Designing a Minibinder for the HPt Domain Protein of Salinibacter ruber

A surface that mixes nonpolar and polar groups poses a chemical problem: a binder must cover the greasy parts without stripping water from polar groups that it cannot pair with. The site considered here, on the HPt (histidine-containing phosphotransfer) domain-containing protein of Salinibacter ruber, was of this kind. Its helices presented leucine, isoleucine and phenylalanine among glycines, glutamines, serines, histidines and charged residues.

Target sequence: MSSSGTESPDSRGRLPSSGHLSSSLKRIKDAPVVHTDALRQQASDLGTDALDAPIVRQLVSSFLESSREAVPAVIEAVENNEWDDAAKAAHRIKGGAGHVGAEALAEAGRAIEHGIEEERFDRVRRVAKVLPKTLSNAESKLRETVGSLPK

Starting minibinder, 93 residues: DDDDDSKGFKYLLKQFAKNKKKFSEESQIYIINLIFFLFFSDPDDDDDDDERDEELFEKALKKFDNPEAKEFVKEIWEIYKEVKKRRKKKKKK

Backbone model:
């Protein structure tokens, strides 16, 4: 690498990332863990202004239960090169997460689905590795946002 | 958020909100779980398995005694079928 640039690392605040190689991971990292305005819009569609209304908490609970099953399913399918199964599970993660405002997780599901479509399987494997943490972050933030979940 | 699954899901939630006072709180919770399951949770979803879909619908109907809740479950089923039909069109490529 040539350091022909006249700028010091300190003046830029960070070094250039390897964004082309991991642009999907950057989009996941930059996405909100939970986009509260999106969740508030979903609550409004359910007929409430309260994020802690029982029906909103139930929607979030249903999403979390679904994702706790789907995330391992994606990981197992990716490990076994079962790409159709991985894409189906990733599609469900993307859709469900989007409707509760879990946008980092939705982006991860999207990246896996699109990566399989484009046959970029190394990218898919890298994104699958961050799914468990991405889900854990979404769960923690959703519980903080809507309060106690049913059961 | 432009895909057919998301559009069907949003439509049904809006219809639910308009009608929810016709349902008990327990029925409202089951209806939300059913909509979410059909659109985003069903791991065994197969666009071409009509027999499985009919069994899901019959099971869902049996959870309700209230005629208005049963009618809403039928609407859920019609929207779900429409979404699956649109998925089939995309597979024709």
């Amino acid at each position: 690498m040539s350091s022909s640039g006249t700028e010091s690392p300190d003046s830029r605040g960070r070094l250039p990332s390897s964004g082309h190689l991991s642009s999907s991971l950057k989009r996941i990292k930059d996405a909100p863990v939970v986009h509260t305005d999106a969740l508030r819009q979903q609550a409004s569609d359910l007929g409430t202004d309260a994020l802690d209304a029982p029906i909103v908490r139930q929607l979030v609970s249903s999403f979390l239960e679904s994702s706790r099953e789907a995330v391992p399913a994606v990981i197992e399918a990716v490990e076994n090169n079962e790409w159709d199964d991985a894409a189906k599970a990733a599609h469900r993660i993307k859709g469900g997460a989007g409707h509760v405002g879990a946008e980092a997780l939705a982006e991860a599901g999207r990246a896996i689905e699109h990566g399989i479509e484009e046959e970029r399987f190394d990218r898919v494997r890298r994104v699958a590795k961050v799914l468990p943490k991405t889900l854990s972050n979404a769960e923690s933030k959703l519980r903080e946002t809507v309060g106690s979940l049913p059961k | 958020d432009d895909d057919d699954d998301s559009k069907g899901f949003k439509y049904l939630l809006k219809q639910f909100a308009k009608n929810k006072k016709k349902f008990s709180e327990e029925s409202q919770i089951y209806i939300i779980n059913l909509i979410f399951f059909l659109f985003f949770s069903d791991p065994d979803d197969d666009d071409d398995d009509d027999e499985r879909d009919e069994e899901l619908f019959e099971k869902a109907l049996k959870k309700f005694d209230n005629p208005e809740a049963k009618e809403f479950v039928k609407e859920i089923w019609e929207i779900y079928k429409e979404v699956k039909k649109r998925r089939k069109k995309k597979k024709k490529k």

All structures and outcomes described here were predicted by computation, and none was measured.

The starting binder engaged the site with two helices. Helix 1 ran past target residues H91, H99, Q42, D45 and L46, while helix 2 lay along the target's I55 to S66 stretch and reached G95 and G96. Each variant was made from the current lead, the best design up to that point, and compared with it. All mutations were in the binder.

1. N33→S, in helix 2, scored far above the starting design and became the current lead. The asparagine had formed hydrogen bonds with target Q58 and S62. Serine lost both but still touched Q58, while binder I29 gained contacts with target P54 and I55, and binder I32 with Q58. The smaller side chain probably let the helix settle closer, with nonpolar packing worth more than the lost bonds.

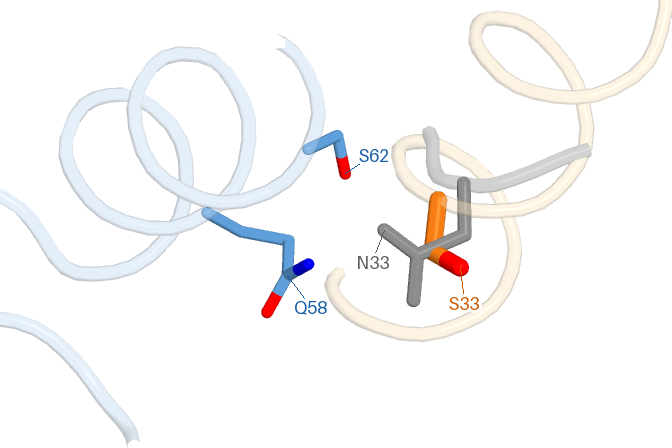
N33→S beside target Q58 and S62, with the old side chain in gray, the new one in orange and target residues in blue. Here and below, any dashes link polar atoms that lie close in one sampled model; the text follows the consensus of the predictions, so the two can differ.

2. K91→A, in helix 4, scored about level with the current lead and was not kept. The lysine had been near target K88, another positive charge, whereas alanine made no lasting contact. Any repulsion between these flexible side chains was apparently too weak to matter.

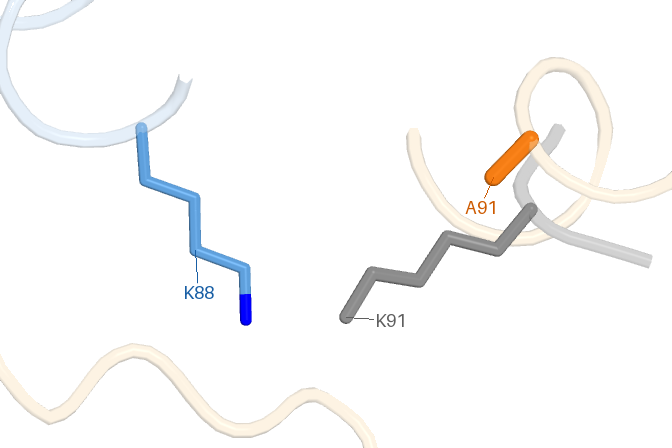
K91→A shown with target K88.

3. K10→N, in helix 1, scored much the same as the current lead and was set aside. Lysine had rested against target H99, and asparagine formed a hydrogen bond with it instead. Such a bond replaces bonds to water, which may explain the lack of a net gain.

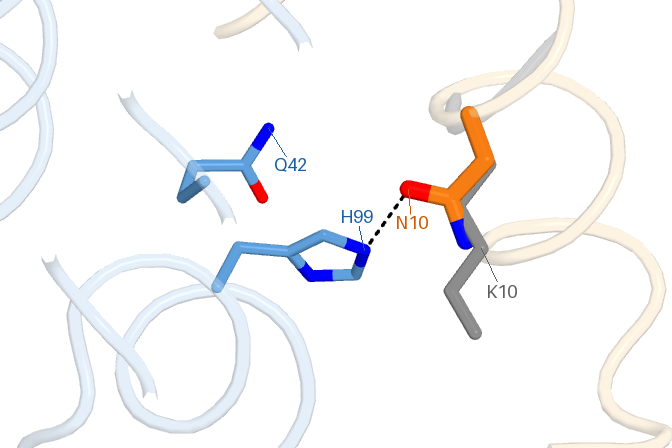
K10→N shown with target Q42 and H99.

4. I32→K, in helix 2, scored far below the current lead and was discarded. Isoleucine had nestled against target I55, Q58 and L59. The lysine variant could not be placed reliably on the target, so its contacts were unknown. The likely cause was the cost of burying a charge in a largely nonpolar patch.

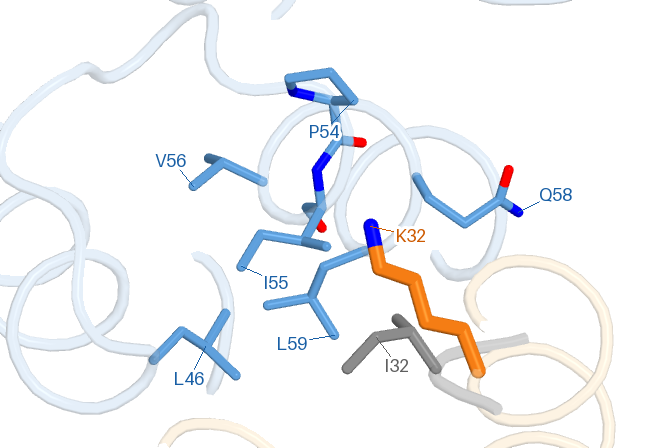
I32→K, overlaid on the earlier design's pose, with target L46, P54, I55, V56, Q58 and L59.

5. L13→S, in helix 1, scored above the current lead and was carried forward together with N33→S. In the previous lead, leucine had touched only target L46. Serine retained that contact, reached target D45 and formed a hydrogen bond with target Q42. Binder K14 also gained contact with D45 and binder I32 with L46, although binder K10 lost its contact with target H99. A small hydroxyl-bearing residue seemed to suit this polar edge of the nonpolar patch.

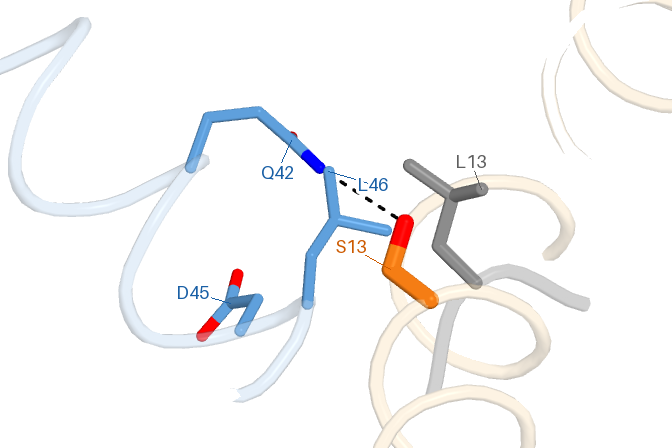
L13→S shown with target Q42, D45 and L46.

6. E71→K, in helix 4, scored on a par with the new lead and was not adopted. Neither residue made steady contact with the target, so the charge reversal was probably too remote to be felt.

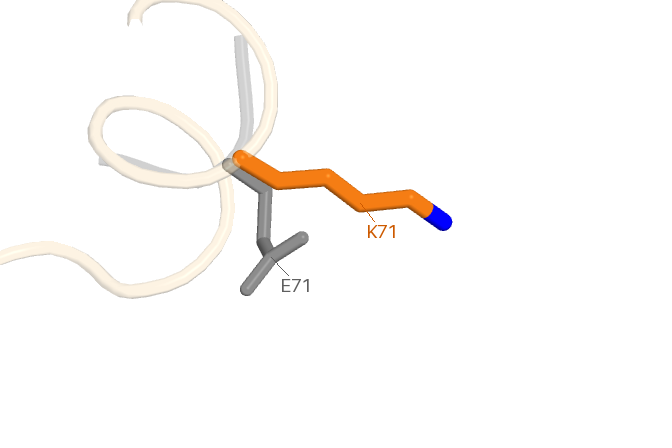
E71→K, with no target residue near enough to be drawn.

7. A17→K, in helix 1, scored about even with the current lead, which stayed in place. Alanine had touched target L46, and the longer lysine extended to D45 and G47 as well. The position had room for a large charged residue, but the added contacts brought no evident benefit.

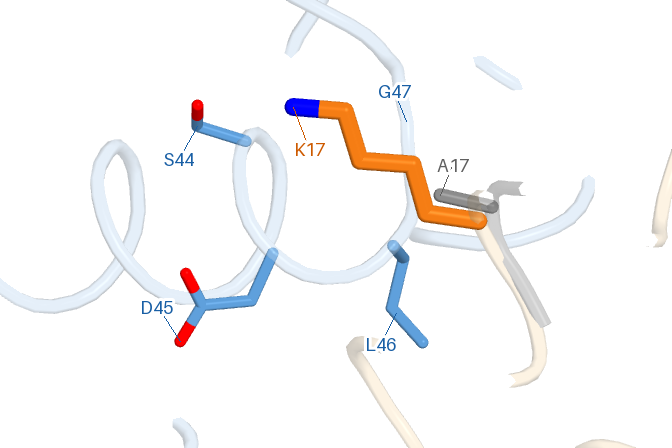
A17→K shown with target S44, D45, L46 and G47.

8. I32→V, in helix 2, scored level with the current lead and was not retained. Valine, shorter by one carbon, held on to target I55 and L59 but no longer reached L46 or Q58, and binder I29 lost contact with I55. Taken with the lysine variant, this suggested that nonpolar character mattered more at position 32 than exact size.

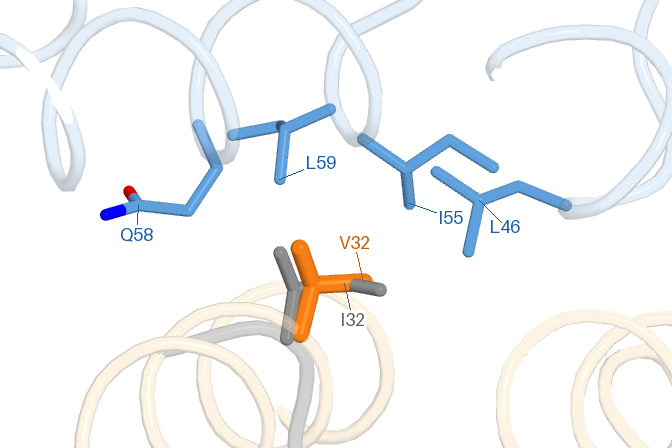
I32→V shown with target L46, I55, Q58 and L59.

9. I29→L, in helix 2, roughly matched the current lead and did not replace it. Both isomers lay against target P54, I55 and Q58, so moving the branch point of the side chain appeared to change little.

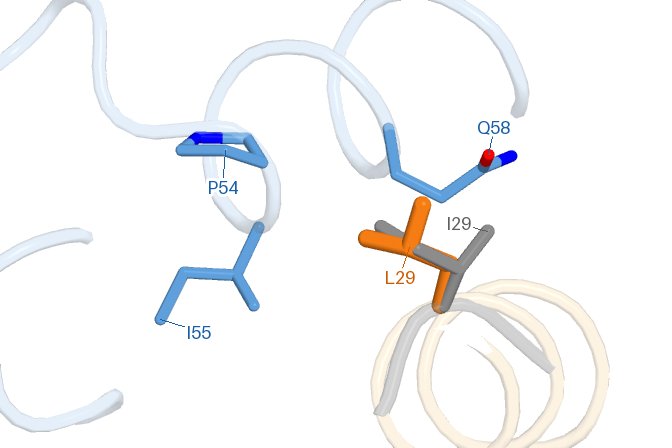
I29→L shown with target P54, I55 and Q58.

10. S6→D, in helix 1, scored about the same as the current lead and was dropped. Serine and aspartate each formed a hydrogen bond with target H99. With that interaction preserved, the added negative charge seemed to make no difference.

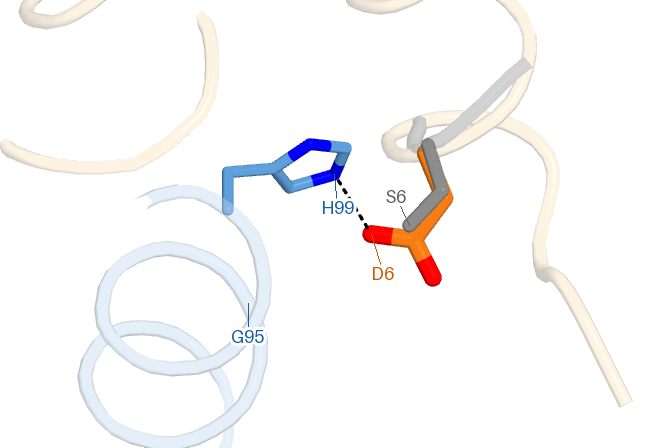
S6→D shown with target G95 and H99.

11. E25→P, in helix 2, scored neither clearly above nor below the current lead and was left out. Glutamate had only grazed target P54, and proline made no persistent contact. Proline often disrupts helices, but it was presumably tolerated because this position lay near the start of one.

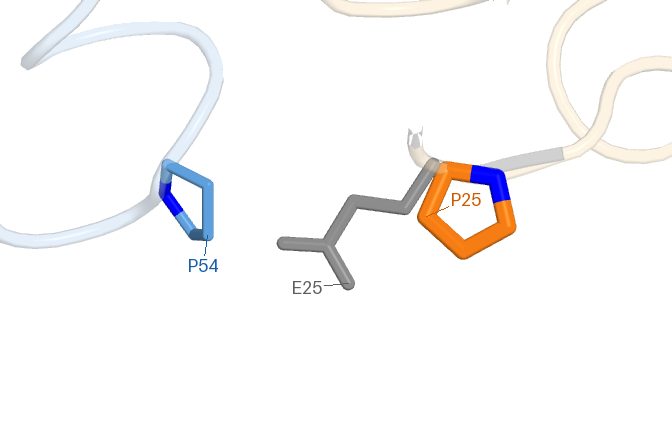
E25→P shown with target P54.

12. F40→E, in helix 2, scored on a par with the current lead, so phenylalanine stayed. Its ring had covered target G95, G96 and H99, while its backbone bonded to target S66. Glutamate touched G96 and target R92, formed a salt bridge with R92, and made a hydrogen bond to S66 and a backbone hydrogen bond with H99. Binder F9, F36 and F37 gained contacts with target L59, S66 and S62, respectively. In return, binder S6 and S41 lost their hydrogen bonds to H99 and S66, and binder I29 parted from target I55. The gains and losses appeared to cancel.

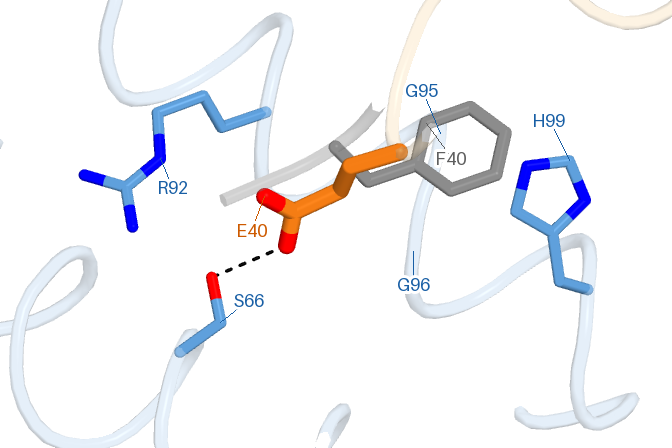
F40→E shown with target S66, R92, G95, G96 and H99.

13. D5→Q, in helix 1, scored about level with the current lead and was not taken up. Aspartate had only brushed target H91 in that lead, whereas glutamine formed a hydrogen bond with it. Binder D46 also gained a salt bridge with target K88. These peripheral interactions may have been too exposed to water to add much.

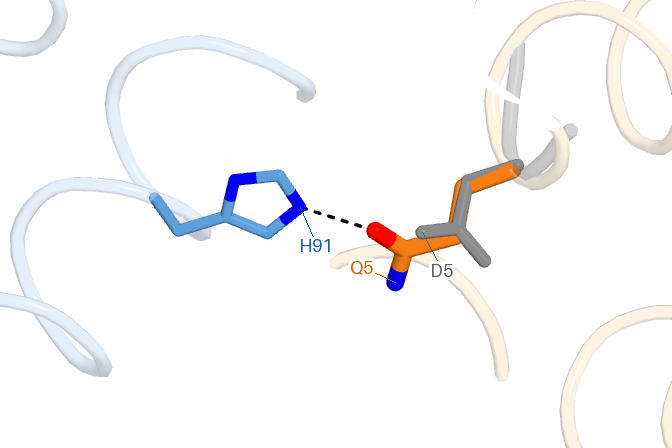
D5→Q shown with target H91.

14. I29→V, in helix 2, scored much like the current lead, which again stood. Valine kept the contacts with target P54 and Q58 but fell short of I55. That contact seemed dispensable, perhaps because other binder residues also covered I55.

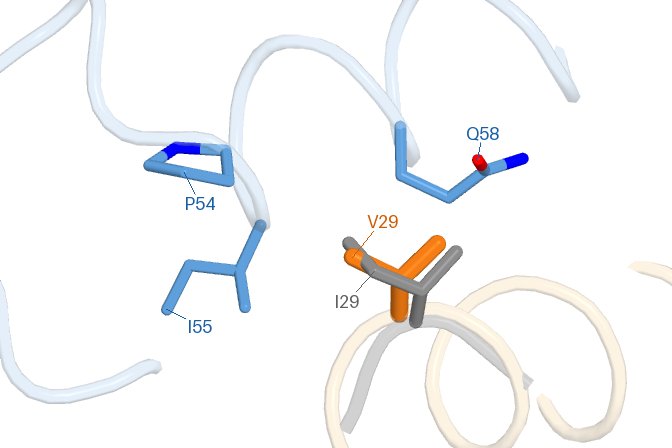
I29→V shown with target P54, I55 and Q58.

15. D1→S, in the loop at the binder's N-terminus, scored about even with the current lead and was not kept. Aspartate had formed a salt bridge with target K94, while serine found no steady partner. An ion pair at a presumably mobile chain end appeared to be worth little.

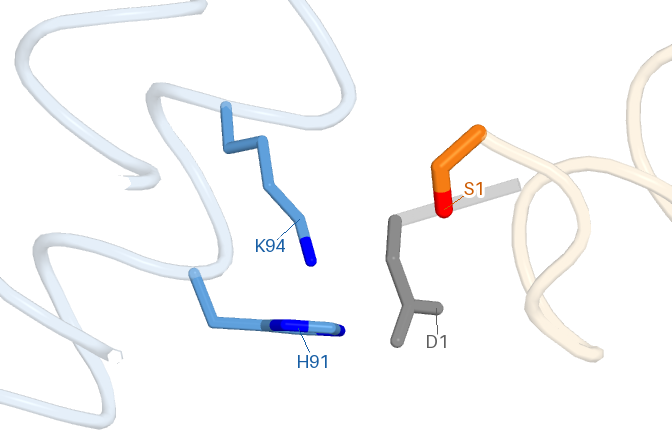
D1→S shown with target H91 and K94.

16. F9→R, in helix 1, scored far below the current lead and was rejected. The phenyl ring had leaned against target H99, but with arginine no dependable binding arrangement was predicted. Losing the ring and introducing a charge may have disturbed either the interface or the binder's own packing; the contacts did not settle which.

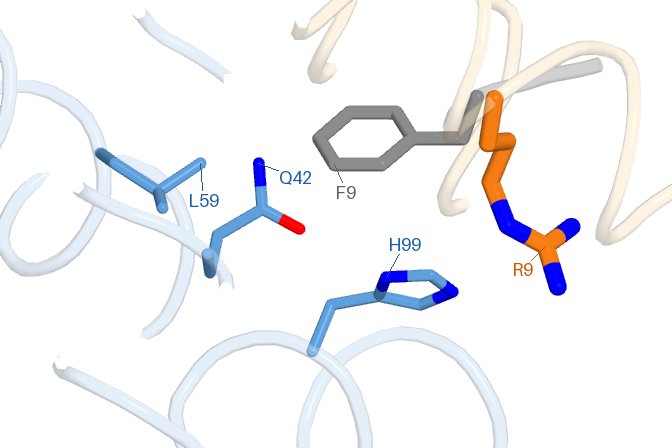
F9→R, overlaid on the earlier design's pose, with target Q42, L59 and H99.

The best design overall was variant 5, carrying L13→S/N33→S. It scored far above the starting design, and its interface was predicted with confidence.

Final sequence: DDDDDSKGFKYLSKQFAKNKKKFSEESQIYIISLIFFLFFSDPDDDDDDDERDEELFEKALKKFDNPEAKEFVKEIWEIYKEVKKRRKKKKKK

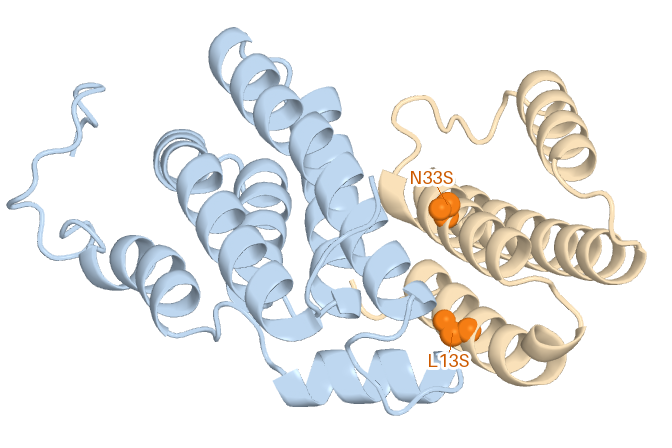
The final complex, with the target in pale blue, the binder in pale orange and the side chains changed by L13→S/N33→S as orange spheres.

For this target, the predictions favored a nonpolar core bordered by small polar residues. Binder F16, I29, I32 and F36 covered the patch formed by target L46, P54, I55, L59 and F63, while binder F9 and F40 met target H99. F16 and F36 were never mutated, so their role was inferred from contacts alone. Aliphatic side chains of slightly different shapes served at positions 29 and 32, and position 40 accepted either phenylalanine or a glutamate able to reach target R92. Adding or removing peripheral hydrogen bonds and salt bridges changed little. Predicted binding was best served by serine at binder positions 13 and 33 in place of the larger originals, by keeping position 9 aromatic and position 32 aliphatic, and by avoiding a long, positively charged side chain at either of those last two.